# Reshaping a minibinder for a fungal GRAM domain

The starting design is a 94-residue minibinder that lays a helix and two strands against the GRAM domain of sterol 3-beta-glucosyltransferase from Leptosphaeria maculans.

Target sequence: DNFREHFAFREDEVLQSSFFASLQRVLPNYGKIYISGRYFCFRSLMPTSKTKIILPMKDIENVNKEK

Starting binder: NIPAYIIKFVDDEAVPDPAAARRAFRLSDEDIVDRDGRPHFRIPLERVARAATEKLASLPVGTPFRLRLVYEDGSIEDEDFIFMGPASPADANQ

Predicted structure:
């Protein structure tokens, strides 16, 4: 499992952690979350899905929406 | 707020209070902006990534969390996840 290859990142993008998660869209989509300094990424592990999400951390804000 | 939104995993009590956030995260005035009548925080990315990593590592399997993105034009995008556990404890390039 090669983080930079999966997301076509340069060598300077260092992976900090990875986690398993289910992306809850119309149907649950099991995959792996990758966190680097600049990006929050998700890649589906399901054989029938090619879903990839790359989210720049700079666009993520802490907003309390629930409750 | 911490854009670790990762929101749910950094804990919702990080925080609509700009003065407290400024002290806790050593933010500058540029890091706190007002949008939609609410303060929004821009935390240095390395700090966000570390906080997100630490929070996710502490969650029980099955914990839901929401990632909220707020763009410069004010649009908002949410992604919802169920946490399924840490991946390999292995190297950073997996």
């Amino acid at each position: 499992d090669n983080f930079r290859e999966h997301f076509a990142f340069r060598e300077d993008e260092v992976l900090q952690s990875s986690f398993f998660a289910s992306l809850q869209r119309v149907l649950p989509n099991y995959g792996k979350i990758y966190i680097s300094g600049r990006y929050f990424c998700f890649r589906s592990l399901m054989p029938t899905s090619k879903t990839k999400i790359i989210l720049p951390m700079k666009d993520i804000e802490n907003v309390n929406k629930e409750k | 707020n911490i854009p670790a939104y990762i929101i749910k995993f950094v804990d919702d009590e990080a925080v609509p209070d700009p003065a407290a956030a400024r002290r806790a995260f050593r933010l500058s005035d540029e890091d706190i902006v007002d949008r939609d009548g609410r303060p929004h925080f821009r935390i240095p990315l390395e700090r966000v990534a570390r906080a997100a990593t630490e929070k996710l590592a502490s969650l029980p399997v099955g914990t839901p969390f929401r990632l909220r993105l707020v763009y410069e034009d004010g649009s908002i995008e949410d992604e919802d996840f169920i946490f399924m556990g840490p991946a390999s404890p292995a190297d950073a390039n997996q």

Binder residues 80–87 form backbone hydrogen bonds along target residues 18–24, placing the binder's F81 in a hydrophobic patch. The binder's second helix covers target F19 and M57, while its fourth strand reaches target F40, L55 and D59. All structures here are computed, and each effect comes from comparing modelled interfaces rather than from measurement.

## 1. What does Y5E + A57R do?

Binder loop residue Y5 grazes target I60, and the helix's A57 rests on target F19. The predicted effect is positive, making this mutant the running best. The binder shifts: E5 has no stable contact, R57 still meets target F19, and binder P64 gains a backbone hydrogen bond with target E66. That pairing may help, but neither change can be credited alone.

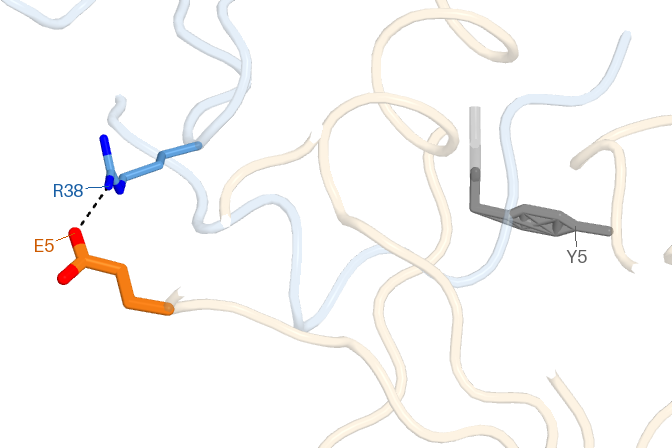
Y5E near target R38, with the old binder overlaid on the new pose, the old side chain gray, the new orange and the target blue. Dashes in these pictures mark polar contacts in a single prediction; the text goes by what most predictions agree on, which may be fewer bonds.

## 2. How does L67I fare?

On the fourth strand, L67 touches target F40 and I60. The predicted effect is neutral, so leucine stays. Isoleucine adds target L55 and V63, but losses elsewhere, including binder E79's salt bridge, may offset this.

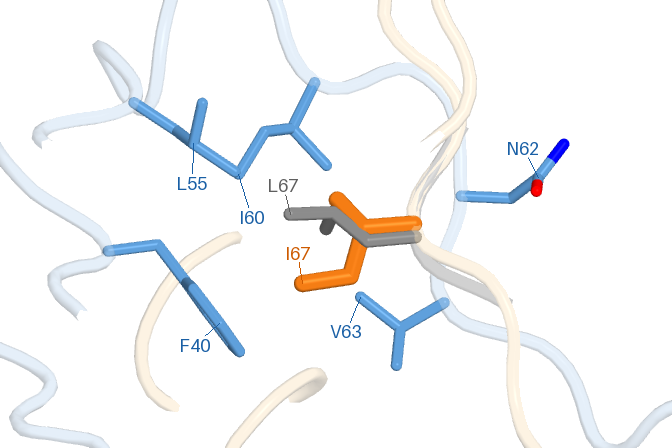
L67I among target F40, L55, I60, N62 and V63.

## 3. What happens with I6L?

The binder's I6, in a loop, only brushes target K58. This change has a positive predicted effect and joins the running best. L6 settles against target R38, and binder V48 gains target I60. Moving the side chain's branch outward may let the loop fit more closely.

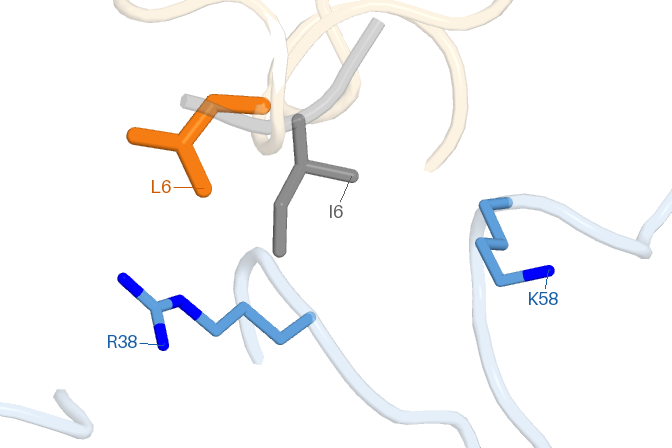
I6L with target R38 and K58.

## 4. Does I82V matter?

I82, on the fifth strand, bonds to the backbone of target S22 and leans on target Q24. The prediction is essentially unchanged, and isoleucine remains. Valine keeps both interactions, suggesting that the extra carbon contributes little.

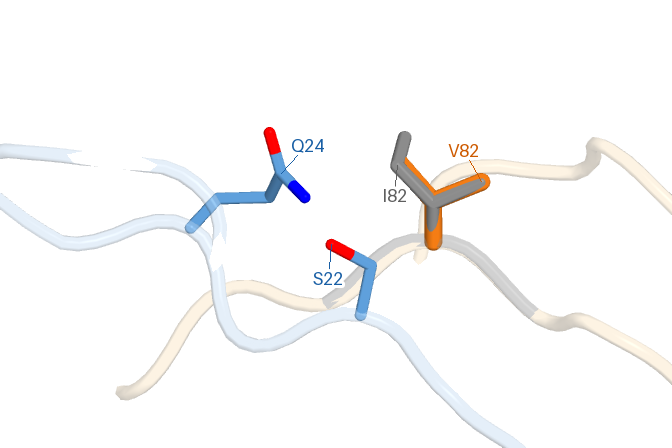
I82V beside target S22 and Q24.

## 5. What comes of V48I?

From the helix, V48 contacts target M57 and I60. The mutant comes out neutral in the prediction and is set aside. Isoleucine meets the same pair, so valine probably covers them adequately already.

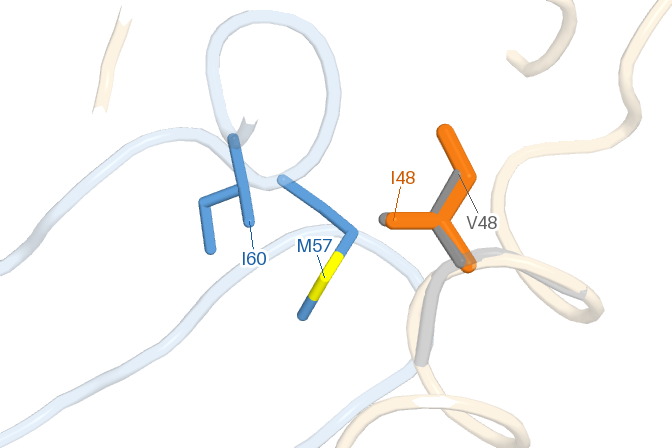
V48I against target M57 and I60.

## 6. How does the helix respond to T53A?

Binder T53 hydrogen-bonds to target Q16 and S17. The predicted effect is negligible, and threonine is retained. Alanine gives up those bonds but touches target F19, so they seem either dispensable or compensated for.

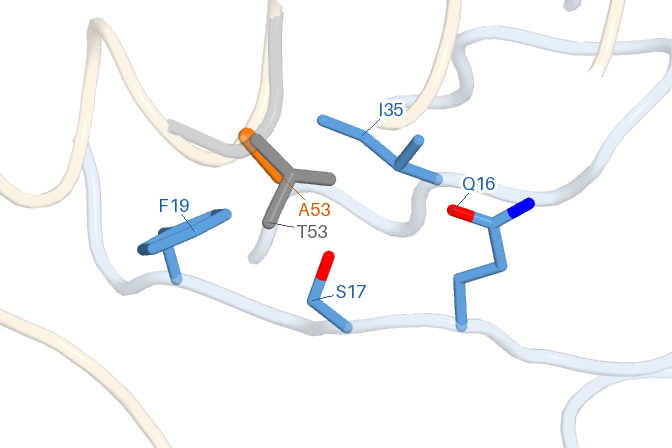
T53A near target Q16, S17, F19 and I35.

## 7. What about L56F + I82V?

The helix's L56 sits against target F19 and V63, while binder I82 meets target S22 and Q24. The predicted effect is strongly negative, and both changes are dropped. Valine preserves its contacts and is neutral alone, which points to L56F. The ring additionally reaches target I33, I35 and F40, but binder V48 and A49 lose contacts. Its bulk may disturb how the helix sits.

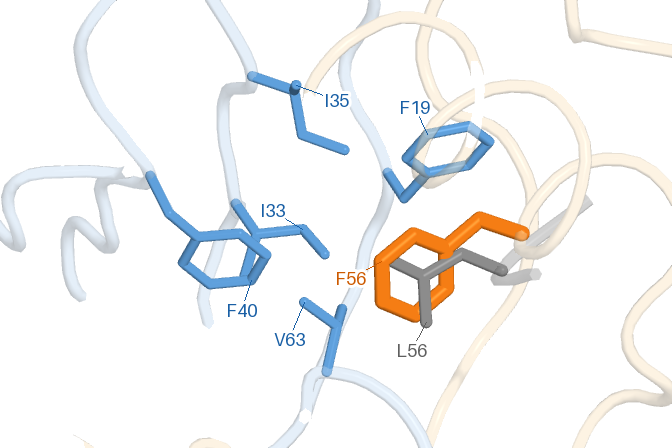
L56F among target F19, I33, I35, F40 and V63.

## 8. What does E79L do on the fifth strand?

Binder E79 forms a salt bridge with target R25. This mutant has a large negative predicted effect and is discarded. Leucine only skims target L23, I53 and L55, and the binder shifts position. It may suffer from giving up the bridge without gaining firm packing in return.

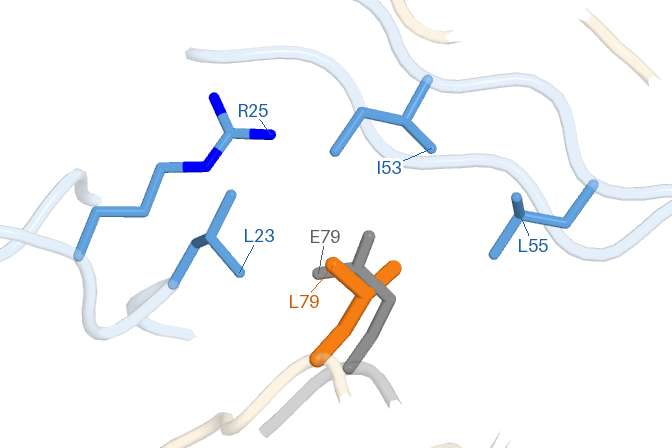
E79L with target L23, R25, I53 and L55.

## 9. How does L56Y compare?

In the running best, L56 lies on target F19 and V63. The predicted effect is sharply negative, so leucine stays. The binder moves, leaving tyrosine without a lasting target contact. As with phenylalanine, a large ring seems a poor fit here.

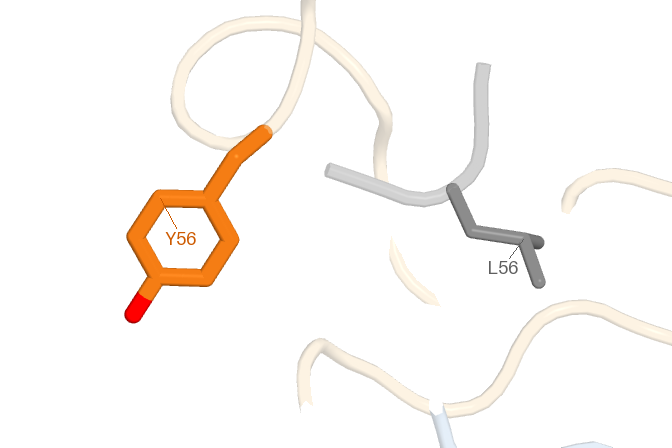
L56Y, with the old binder overlaid on the new pose and no target residue near enough to draw.

## 10. What does L67I do alongside L6?

Binder L67 still contacts target F40 and I60. Again the predicted effect is neutral, and the running best stands. Isoleucine adds target L55 and V63, while binder L56 loses target V63, suggesting that packing is merely redistributed.

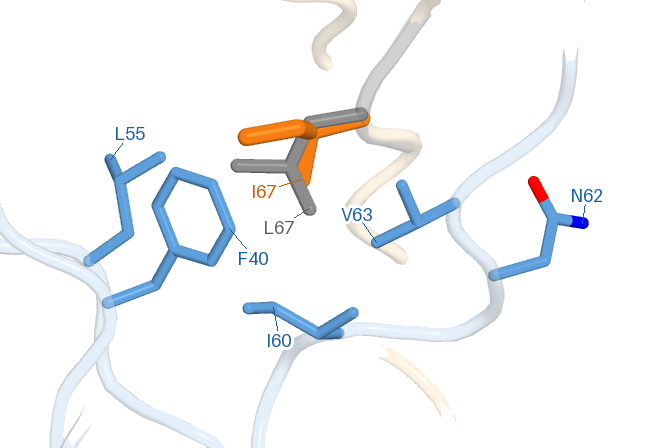
L67I surrounded by target F40, L55, I60, N62 and V63.

## 11. Where does T63K lead?

T63, on the fourth strand, rests against target K65. The change is negative in the prediction and is left behind. The new lysine hardly touches target K65, plausibly because their positive charges repel. Binder R66 also ends up near another positive charge, target K67.

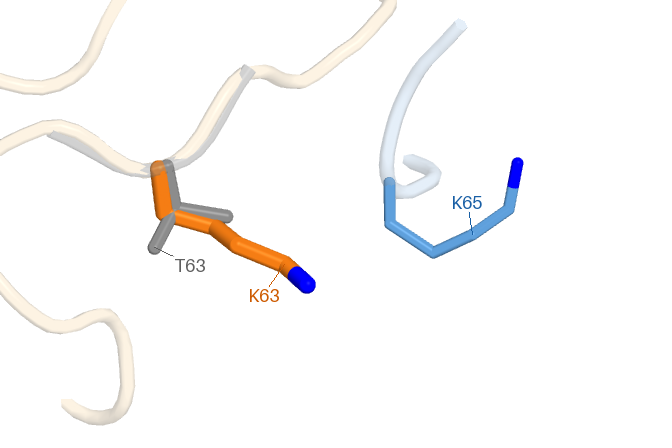
T63K beside target K65.

## 12. What happens with E79Y?

Binder E79 is still paired with target R25. The predicted effect is neutral, so glutamate remains. Tyrosine loses the salt bridge but lies against target L23, I53 and L55, which leucine only skims. That fuller packing may compensate.

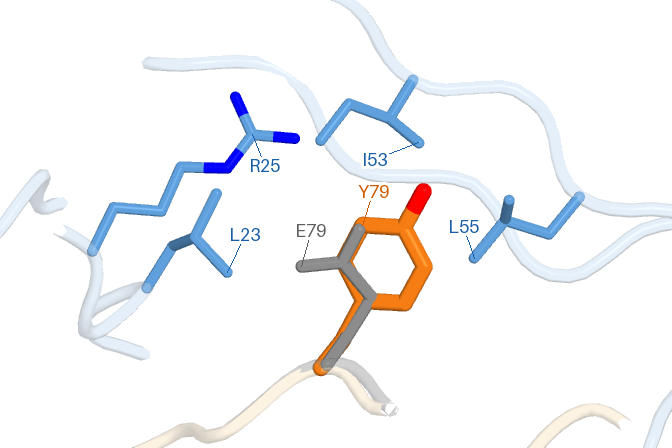
E79Y with target L23, R25, I53 and L55.

## 13. How does D80I + F81M fare?

Binder D80 pairs with the backbone of target Q24, and binder F81 contacts target A21, L23, I33, F40 and F42. Together the changes make no appreciable predicted difference, and neither is kept. I80 retains the backbone bond and adds packing against target Q24 and E66, while M81 covers the old patch except target F40. A gain could be masking a loss.

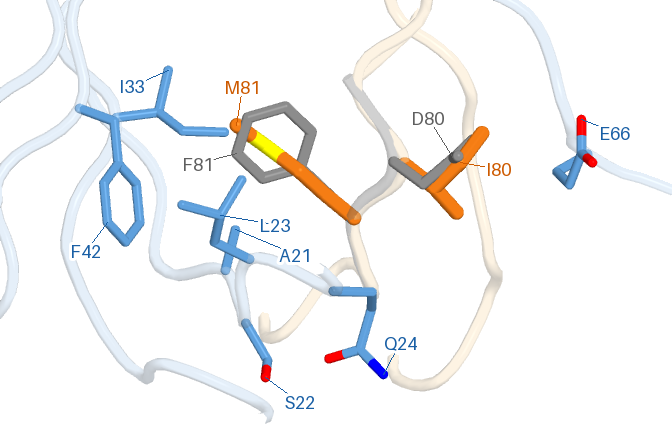
D80I + F81M with target A21, S22, L23, Q24, I33, F42 and E66.

## 14. What does L69Q do on the fourth strand?

Binder L69 touches target L55, D59 and I60. A slightly positive predicted effect makes this mutant the running best. Glutamine keeps target L55 and D59, and nearby binder L67 and R68 gain contacts with target L55 and E61, respectively. A polar amide may be a more suitable neighbor for the charged aspartate.

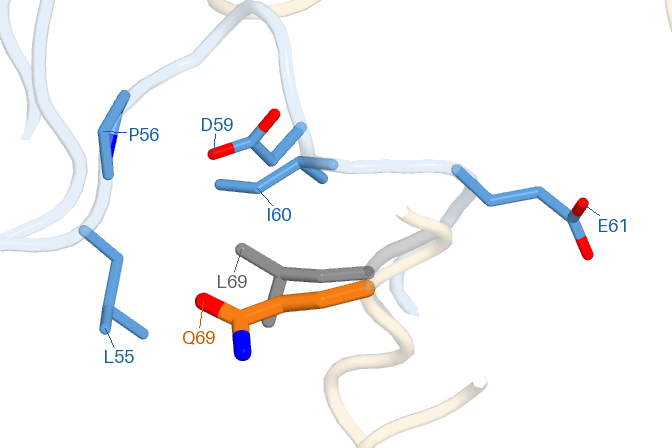
L69Q near target L55, P56, D59, I60 and E61.

## 15. How does V48I behave alongside Q69?

Binder V48 continues to cover target M57 and I60. The predicted effect is once more neutral, and valine stays. Isoleucine has the same partners, so its added size apparently offers little.

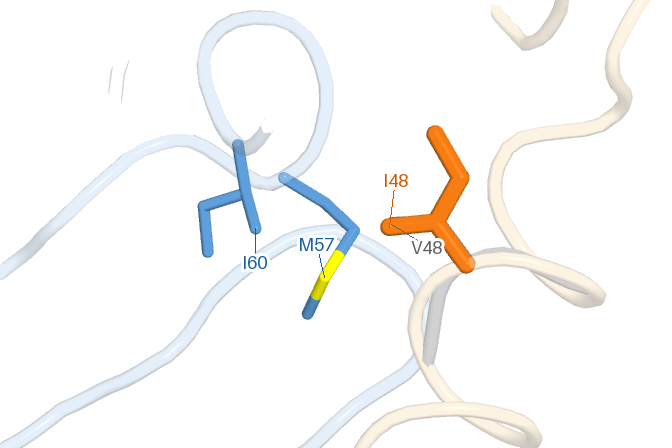
V48I next to target M57 and I60.

## 16. What comes of Q69P + I82T?

Binder Q69 meets target L55 and D59, and binder I82 meets target S22 and Q24. The pair's predicted effect is strongly negative, and neither change is adopted. Proline keeps only target L55, while threonine retains the backbone bond and hydrogen-bonds to target Q24. Proline lacks a backbone NH and may distort the strand, but the two contributions cannot be separated.

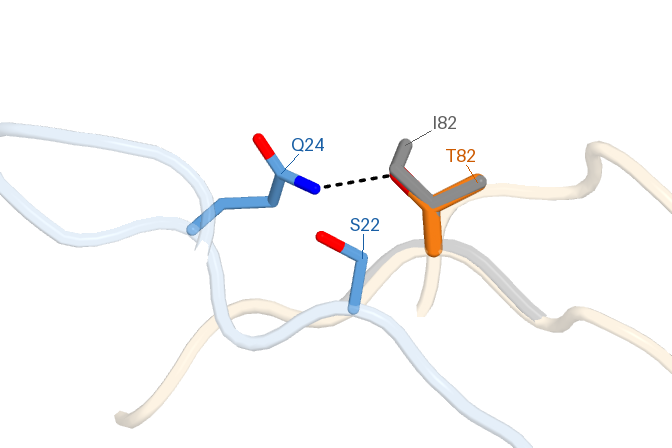
I82T beside target S22 and Q24.

## What does this target want from a binder?

The best design overall carries Y5E + I6L + A57R + L69Q, with a confidently modelled interface and a strongly positive predicted effect relative to the start.

Final binder: NIPAELIKFVDDEAVPDPAAARRAFRLSDEDIVDRDGRPHFRIPLERVARAATEKLRSLPVGTPFRLRQVYEDGSIEDEDFIFMGPASPADANQ

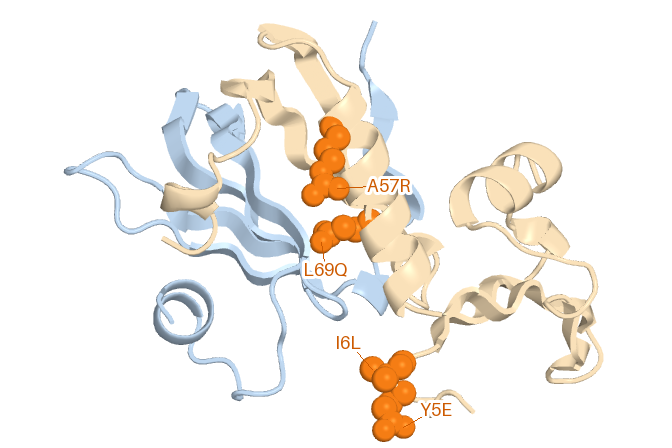
The final complex, with the target pale blue, the binder pale orange and side chains that differ from the start as orange spheres.

The predictions favor backbone pairing along two target stretches: binder residues 80–87 with target 18–24, and binder 64–70 with target 59–66. Hydrophobic side chains complete the interface, with binder F81 on the patch around target I33, binder L67 on target F40, and binder L45 and V48 on target M57. Similar aliphatic residues are tolerated at binder positions 48, 67 and 82.

Elsewhere on the binder, the models favor leucine at 6 and 56 and, slightly, glutamine at 69. E5 and R57 are supported only as a pair. Position 79 accepts either glutamate for a salt bridge or tyrosine for packing. The predictions argue against aromatic rings at 56, leucine at 79, lysine at 63 beside target K65, and proline at 69 combined with threonine at 82.